The target was a DUF5615 domain-containing protein from Terriglobia: MKFLLDENLSELHAKTLRSMGHDVVSVVELGLSGADDLDVRDAAIEQARILVTLDADFANILRYPPANTPGVVRLRLHPAVEEAIDTMLRYAIPRLAGINLSGKLAVVDERKIRIRG

The starting design was a 93-residue minibinder: NRRKERRIRRLKRKIKKYERKAYKLNRKGKKIRKKIDKIEERIRRTRSERRRARLKRQLRKLTRQLDVVNAALFKVLLKLDILLDQLEAVERQ

Structure prediction before any mutation:
């Protein structure tokens, strides 16, 4: 899969996804640190990448429709510390690999993955 | 009302306890990962097959230790997820 990581995901998280065989770019690598959510969404569309984010705002499908995107994965966890995010990615990403996320929002927590859109 | 307030207070205390546990496990995991990074660098630089084999055994041991810590961390996150849902439900009443 091809991913765009939002700025709250670290180089460790990019390394983890690459070790799973995925093509990964970060918002930081694109020079989009501090960009608003619409700019990040547009970058994901332009790059043909699934956006991986911690930001609850992307769960608002009225404001940020997942339609016309390659997909959005929102990780819901607390506390969102670096090793916790890594552990959540190792849980979630393999479980998403068989799902077509185009135009969809996947909301992930420790118990389940919900697909919307 | 006082019953609702007592329930909220108990949940917040329990959430704080598990948050502290999650932060401790995160720090422990990060320390192990730093050791892993150092061992990986030494493996890249050594030309001795015997020393490389010894370093790879140490790497596997550290990797298992990190897996244990992060499995424990995931269990704590799961408990926090449940507690936070319970708190939200009580506050919404």
């Amino acid at each position: 899969m091809k991913f765009l990581l939002d700025e709250n995901l670290s180089e460790l998280h990019a390394k983890t996804l690459r070790s799973m065989g995925h093509d990964v770019v970060s918002v930081v690598e694109l020079g989009l640190s501090g960009a608003d959510d619409l700019d990040v969404r547009d970058a994901a569309i332009e790059q043909a990448r699934i956006l991986v984010t911690l930001d609850a705002d992307f769960a608002n499908i009225l404001r940020y429709p997942p339609a016309n995107t390659p997909g959005v994965v929102r990780l819901r966890l607390h506390p969102a510390v670096e090793e916790a995010i890594d552990t959540m990615l190792r849980y979630a990403i393999p479980r998403l690999a068989g799902i077509n996320l185009s135009g969809k929002l996947a909301v992930v927590d420790e118990r389940k993955i919900r697909i919307r859109g | 009302n006082r019953r609702k307030e007592r329930r909220i207070r108990r949940l917040k205390r329990k959430i704080k306890k598990y948050e502290r546990k999650a932060y401790k496990l995160n720090r422990k995991g990060k320390k192990i990962r730093k050791k892993i990074d150092k061992i990986e660098e030494r493996i890249r630089r050594t030309r001795s097959e015997r020393r490389r084999a010894r370093l790879k055994r140490q790497l596997r041991k550290l990797t298992r230790q990190l897996d244990v810590v992060n499995a424990a961390l995931f269990k704590v996150l799961l408990k926090l997820d449940i507690l936070l849902d319970q708190l939200e439900a009580v506050e919404r009443q």

The site comprised the target's H78–V81 loop, the helix running on from E82, and a charged patch formed by R76 and D109–R111. The binder's first helix laid E19, A22, Y23 and N26 along the loop, with K30 and R33 reaching the acidic residues beyond. Its second helix set L73, F74, L77 and L78 against the target's helix and E110, while D81 and D85 paired with the target's R76 and R111.

All structures and outcomes here were computed, and no affinity was measured. Each mutant was compared with the best design so far, the template; every replacement was in the binder.

In the R60A+L80I mutant, the binder's predicted hold on the target was stronger. Position 60 had no stable contact either way. L80 had only grazed the target's H78 and P79, whereas I80 packed against H78, and binder F74 picked up the target's M88. The branched isoleucine may have fitted the loop better, though its effect was not isolated. This mutant became the template.

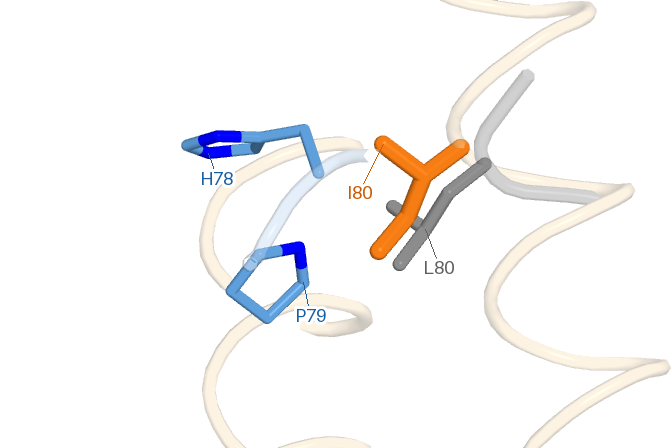
L80I beside the target's H78 and P79, with the old side chain gray, the new one orange and target residues blue. Throughout, dashed lines are the polar contacts of just the one model drawn; the description keeps to bonds found in a majority of the models.

The K30R+N70D mutant was predicted to bind far less avidly than the template, and was dropped. K30 had formed a salt bridge with the target's E82 and lain against E83, to which N70 hydrogen-bonded. The mutant had no reliable placement. Aspartate would put a negative charge beside E83, and arginine might not fit where lysine had; either could have been responsible.

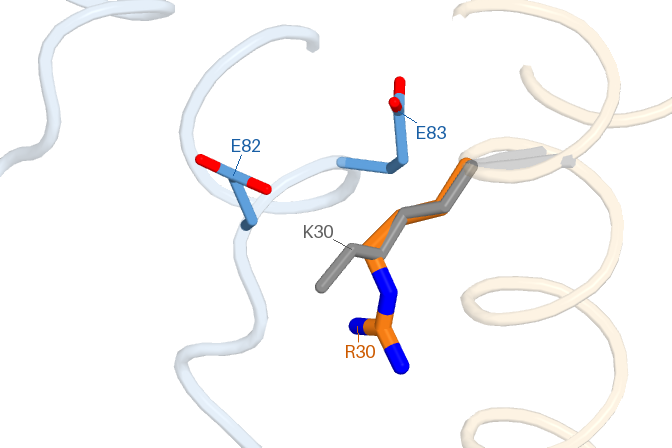
K30R overlaid on the template's pose, with the target's E82 and E83.

With R44A+D85G+E91M, the target was expected to find the binder a tighter partner. Positions 44 and 91 made no lasting contact before or after. G85 gave up the aspartate's salt bridge to the target's R111, and binder I80 came off H78. These losses did not explain the gain, although the bridge was evidently dispensable. All three replacements were carried forward.

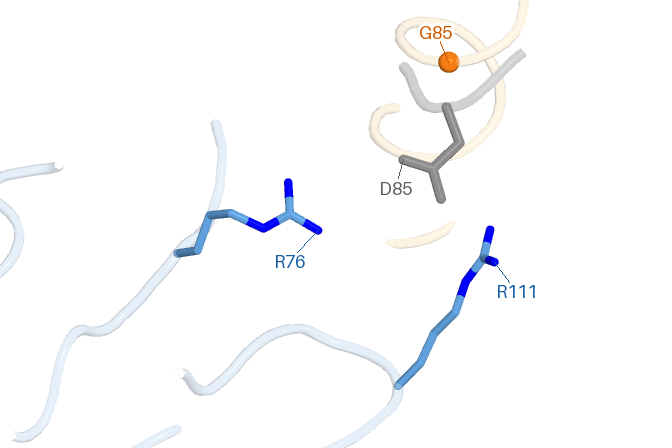
D85G with the target's R76 and R111.

In the L77T mutant, the modelled hold was stronger. The binder's leucine had packed against the target's L77, P79, A84 and E110. Threonine lay against the target's L77 and H78 and hydrogen-bonded to E110. Binder L78 also gained a backbone hydrogen bond to E110 and I80 returned to H78, while binder E40 lost its salt bridge to the target's K15. A smaller side chain with a hydroxyl probably let the helix settle better against this partly polar surface. This became the template.

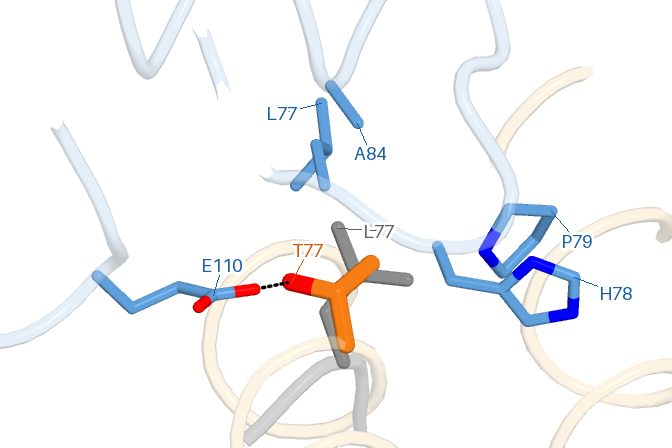
L77T among the target's L77, H78, P79, A84 and E110.

The L66K+L78F+I82F mutant was predicted to bind less avidly, and was set aside. K66 made a salt bridge with the target's E83, which leucine had only brushed. F78 kept the contacts with E110 and R111, and F82 lost a marginal one with R111. Elsewhere, binder N70 lost its hydrogen bond to E83 and D81 its bridge to R111. The new ion pair may simply have displaced an existing interaction.

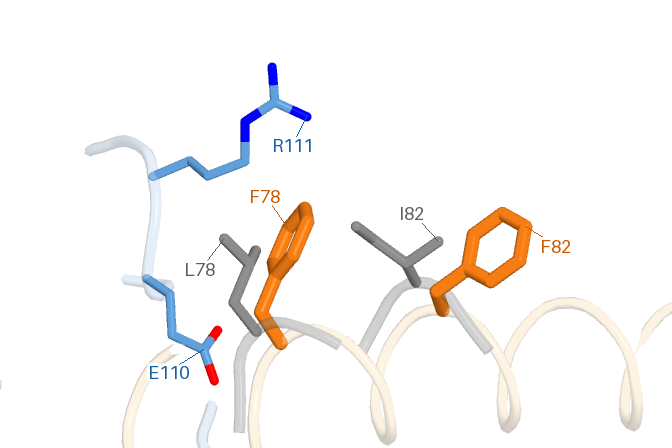
L78F and I82F with the target's E110 and R111.

With K30R+T77W, the binder was expected to be a much looser partner, and the template stood. No convincing complex emerged. Tryptophan would remove threonine's hydrogen bond to the target's E110 and probably crowd the loop at H78. However, K30R again disturbed the lysine paired with E82, so the bulky ring could not be singled out.

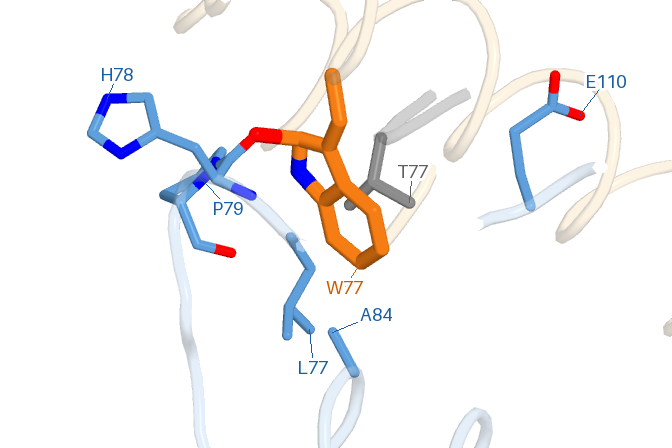
T77W among the target's L77, H78, P79, A84 and E110.

In the I80V+D81N mutant, the predicted hold was essentially unchanged, so the template was kept. Valine packed on the target's H78 as isoleucine had. D81 had bridged to the target's R76 and R111, but also sat near the like charges of D109 and E110. N81 hydrogen-bonded to E110 instead. Losing attraction and repulsion together may have roughly cancelled out.

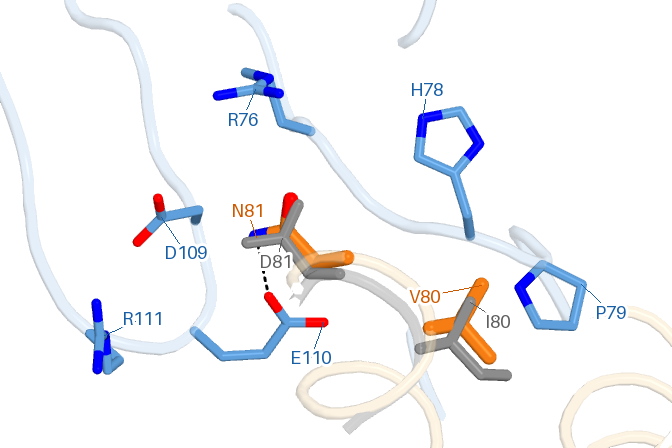
D81N and I80V with the target's R76, H78, P79 and D109–R111.

The T77V+L78M+D81S mutant was predicted to bind about as well as the template, which remained. V77, lacking the hydroxyl, only skimmed the target's loop and A84. M78 still packed on E110 but lost R111 and the backbone hydrogen bond. S81 traded the arginine salt bridges for packing and a hydrogen bond at E110, and binder E40 regained the target's K15. Those gains may have offset the losses, suggesting that threonine's hydrogen bond was not indispensable.

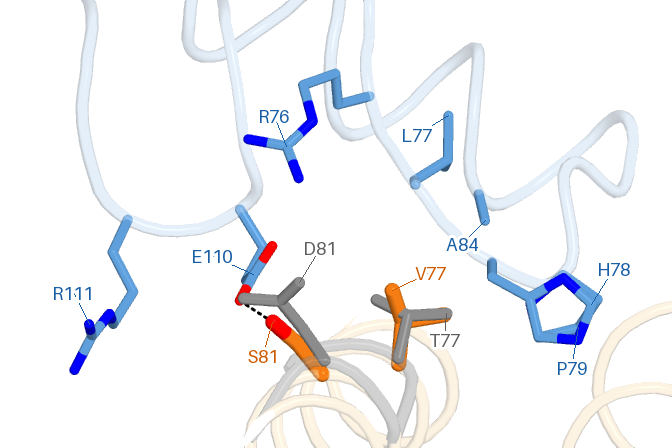
T77V and D81S with the target's R76–P79, A84, E110 and R111.

With A22G+E40R+L73H, the target was expected to find a far looser partner, and none was retained. A22 had rested on the target's P79, L73 had covered V81, E83 and A84, and E40 had lain just within reach of K15. The mutant could not be placed with confidence. Glycine would remove packing and weaken the helix, histidine would bring polarity to a largely nonpolar patch, and arginine would approach a like charge. Their shares could not be separated.

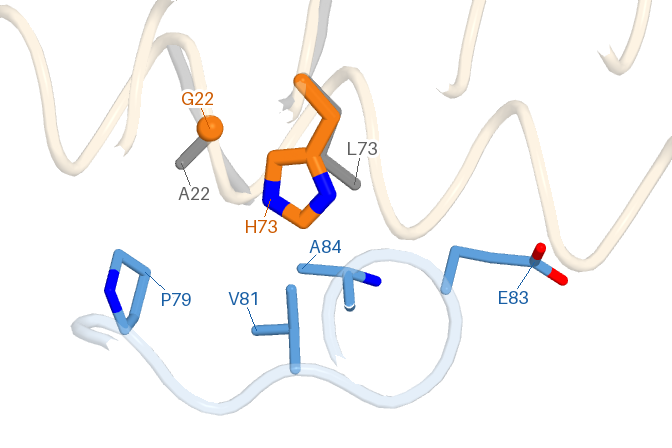
L73H and A22G overlaid on the template's pose, with the target's P79, V81, E83 and A84.

In the L84G mutant, the computed hold was about the same, and the template stayed. The leucine's packing against the target's H78 disappeared, as did that of binder I80 and the backbone hydrogen bond from binder L78 to E110. This edge of the interface apparently contributed little.

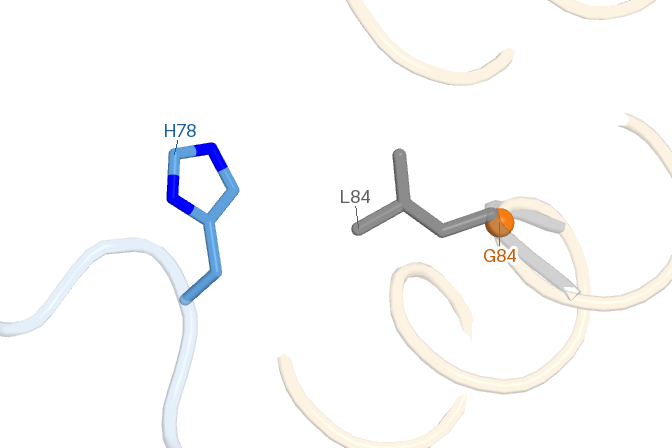
L84G beside the target's H78.

The K30M+D81S mutant was predicted to bind about as avidly as the template, and was not adopted. Methionine kept the packing on the target's E83 without the salt bridge to E82. S81 lost both arginine partners and scarcely reached E110. Neither charge seemed essential, and at position 30 a slender chain lying against E83 may have been what counted.

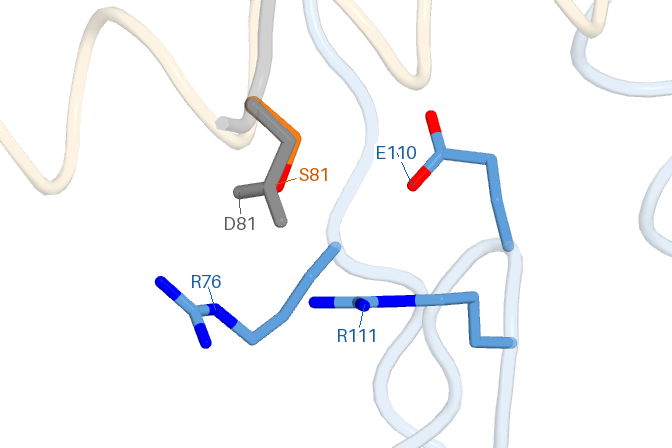
D81S with the target's R76, E110 and R111.

With T77N+L84S, the binder was expected to be a much looser partner, leaving the template in place. T77 had contacted the target's L77, H78 and E110, and L84 had lain on H78, but the mutant's position was uncertain. Since glycine had been tolerated at 84, asparagine was the likelier cause. It lacks the nonpolar surface that leucine, threonine and valine all offered at 77.

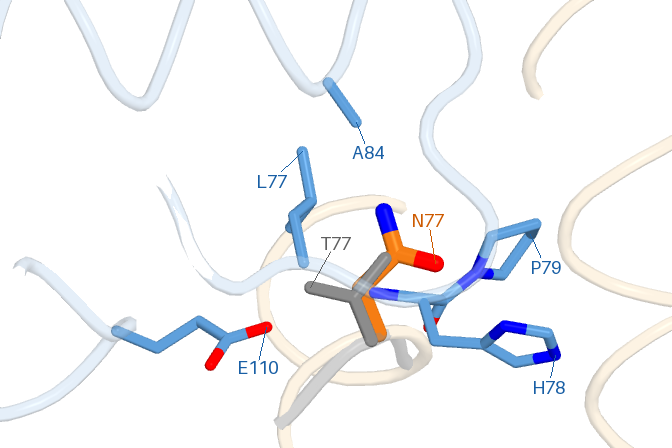
T77N overlaid on the template's pose, with the target's L77, H78, P79, A84 and E110.

In the R33F+F74N+T77L mutant, the predicted hold was far weaker, with no dependable pose, and it was discarded. R33 had packed on the target's L12 and bridged to E83 and D86, despite the nearby R90. F74 had covered T87, M88 and E110. Leucine at 77 had supported a complex earlier, so the loss of R33's charge, F74's ring or both probably did most of the damage.

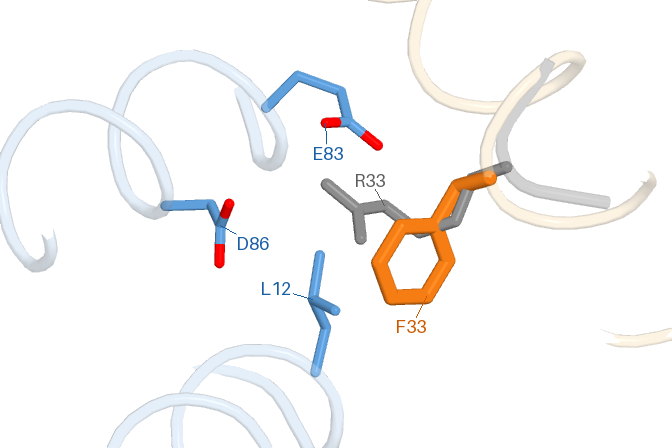
R33F overlaid on the template's pose, with the target's L12, E83 and D86.

The N26Q mutant was predicted to bind far less avidly, and was not kept. N26 had packed against the target's V81 and E83 and hydrogen-bonded to the backbone of E83. With glutamine, no credible arrangement was found. A backbone partner has little freedom to move, so one extra methylene probably pushed the amide out of register.

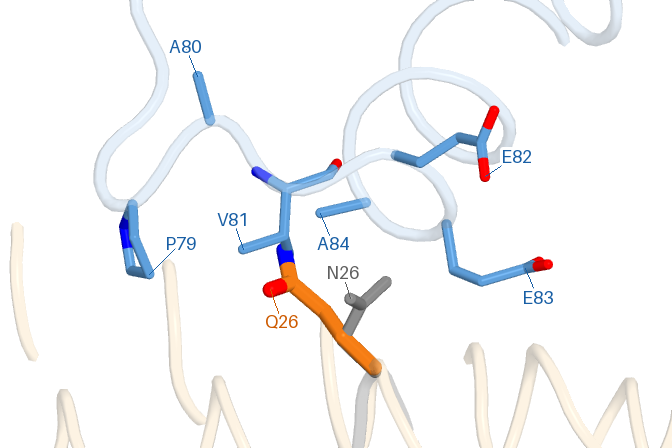
N26Q overlaid on the template's pose, with the target's P79–A84.

With D37E+D81Y, the target was expected to find the binder a much looser partner, and the template was retained. The mutant had no trustworthy placement. D37 had only grazed the target's K15, whereas D81 sat between the arginines and acids of the charged patch. Asparagine and serine had been accommodated at 81, so tyrosine's bulk was a more plausible problem than the lost charge, although D37E was never tested alone.

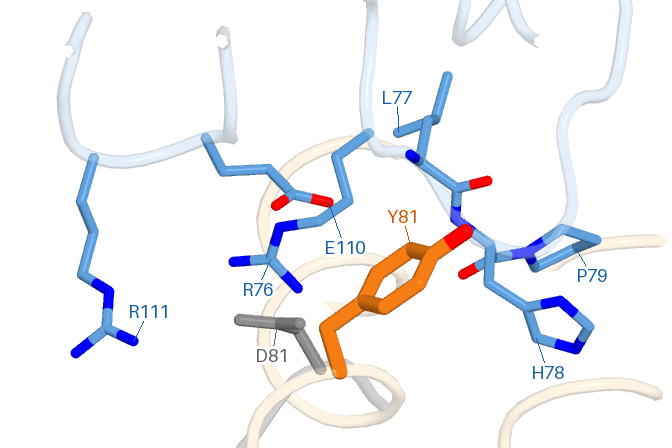
D81Y overlaid on the template's pose, with the target's R76–P79, E110 and R111.

In the R33K+D37S mutant, the modelled hold was far weaker, and it was rejected. No well-defined complex formed. Lysine preserved the charge but may not have spanned the target's E83 and D86 as arginine's broad guanidinium had. Serine also removed the acid near the target's K15, and both mutants altered at 37 fared poorly, so that position could not be cleared.

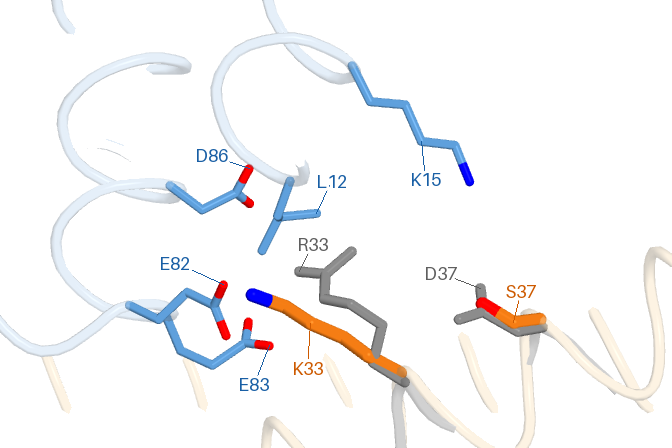
R33K and D37S overlaid on the template's pose, with the target's L12, K15, E82, E83 and D86.

The best design overall combined R44A+R60A+L77T+L80I+D85G+E91M. It had a confidently modelled interface and was predicted to bind far better than the start.

Its sequence was: NRRKERRIRRLKRKIKKYERKAYKLNRKGKKIRKKIDKIEERIARTRSERRRARLKRQLAKLTRQLDVVNAALFKVTLKIDILLGQLEAVMRQ

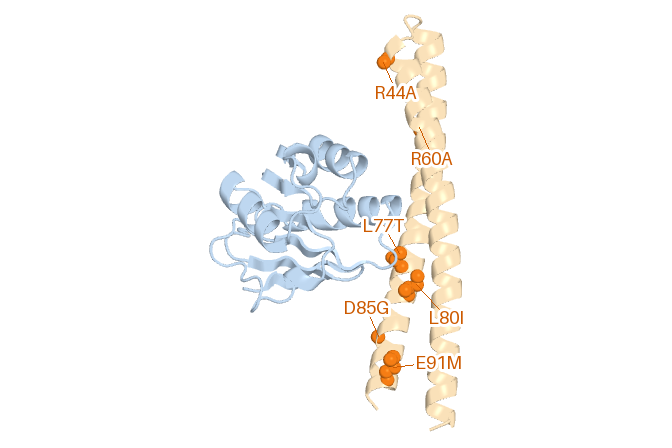
The final complex, with the target pale blue, the binder pale orange and side chains differing from the start as orange spheres.

For this target, the predictions favored preserving the binder's contacts around the target's E83. The clearest requirement was the short amide of N26, reaching the target's backbone. Evidence from combined replacements also supported R33 against E83 and D86, a neutral hydrogen-bonding N70, and nonpolar packing from A22, L73 and F74 over P79, V81, A84 and M88. At binder position 77, a small branched residue was favored, with threonine the one individually isolated improvement.

The predictions were more forgiving elsewhere. Position 30 accepted lysine or methionine, 80 isoleucine or valine, and 81 a small polar residue with or without charge, while 84 and 85 tolerated glycine. They argued against glutamine at 26 and, less directly, against arginine at 30, an acid at 70, asparagine at 77, large aromatics at 77 or 81, and changes to R33 or D37.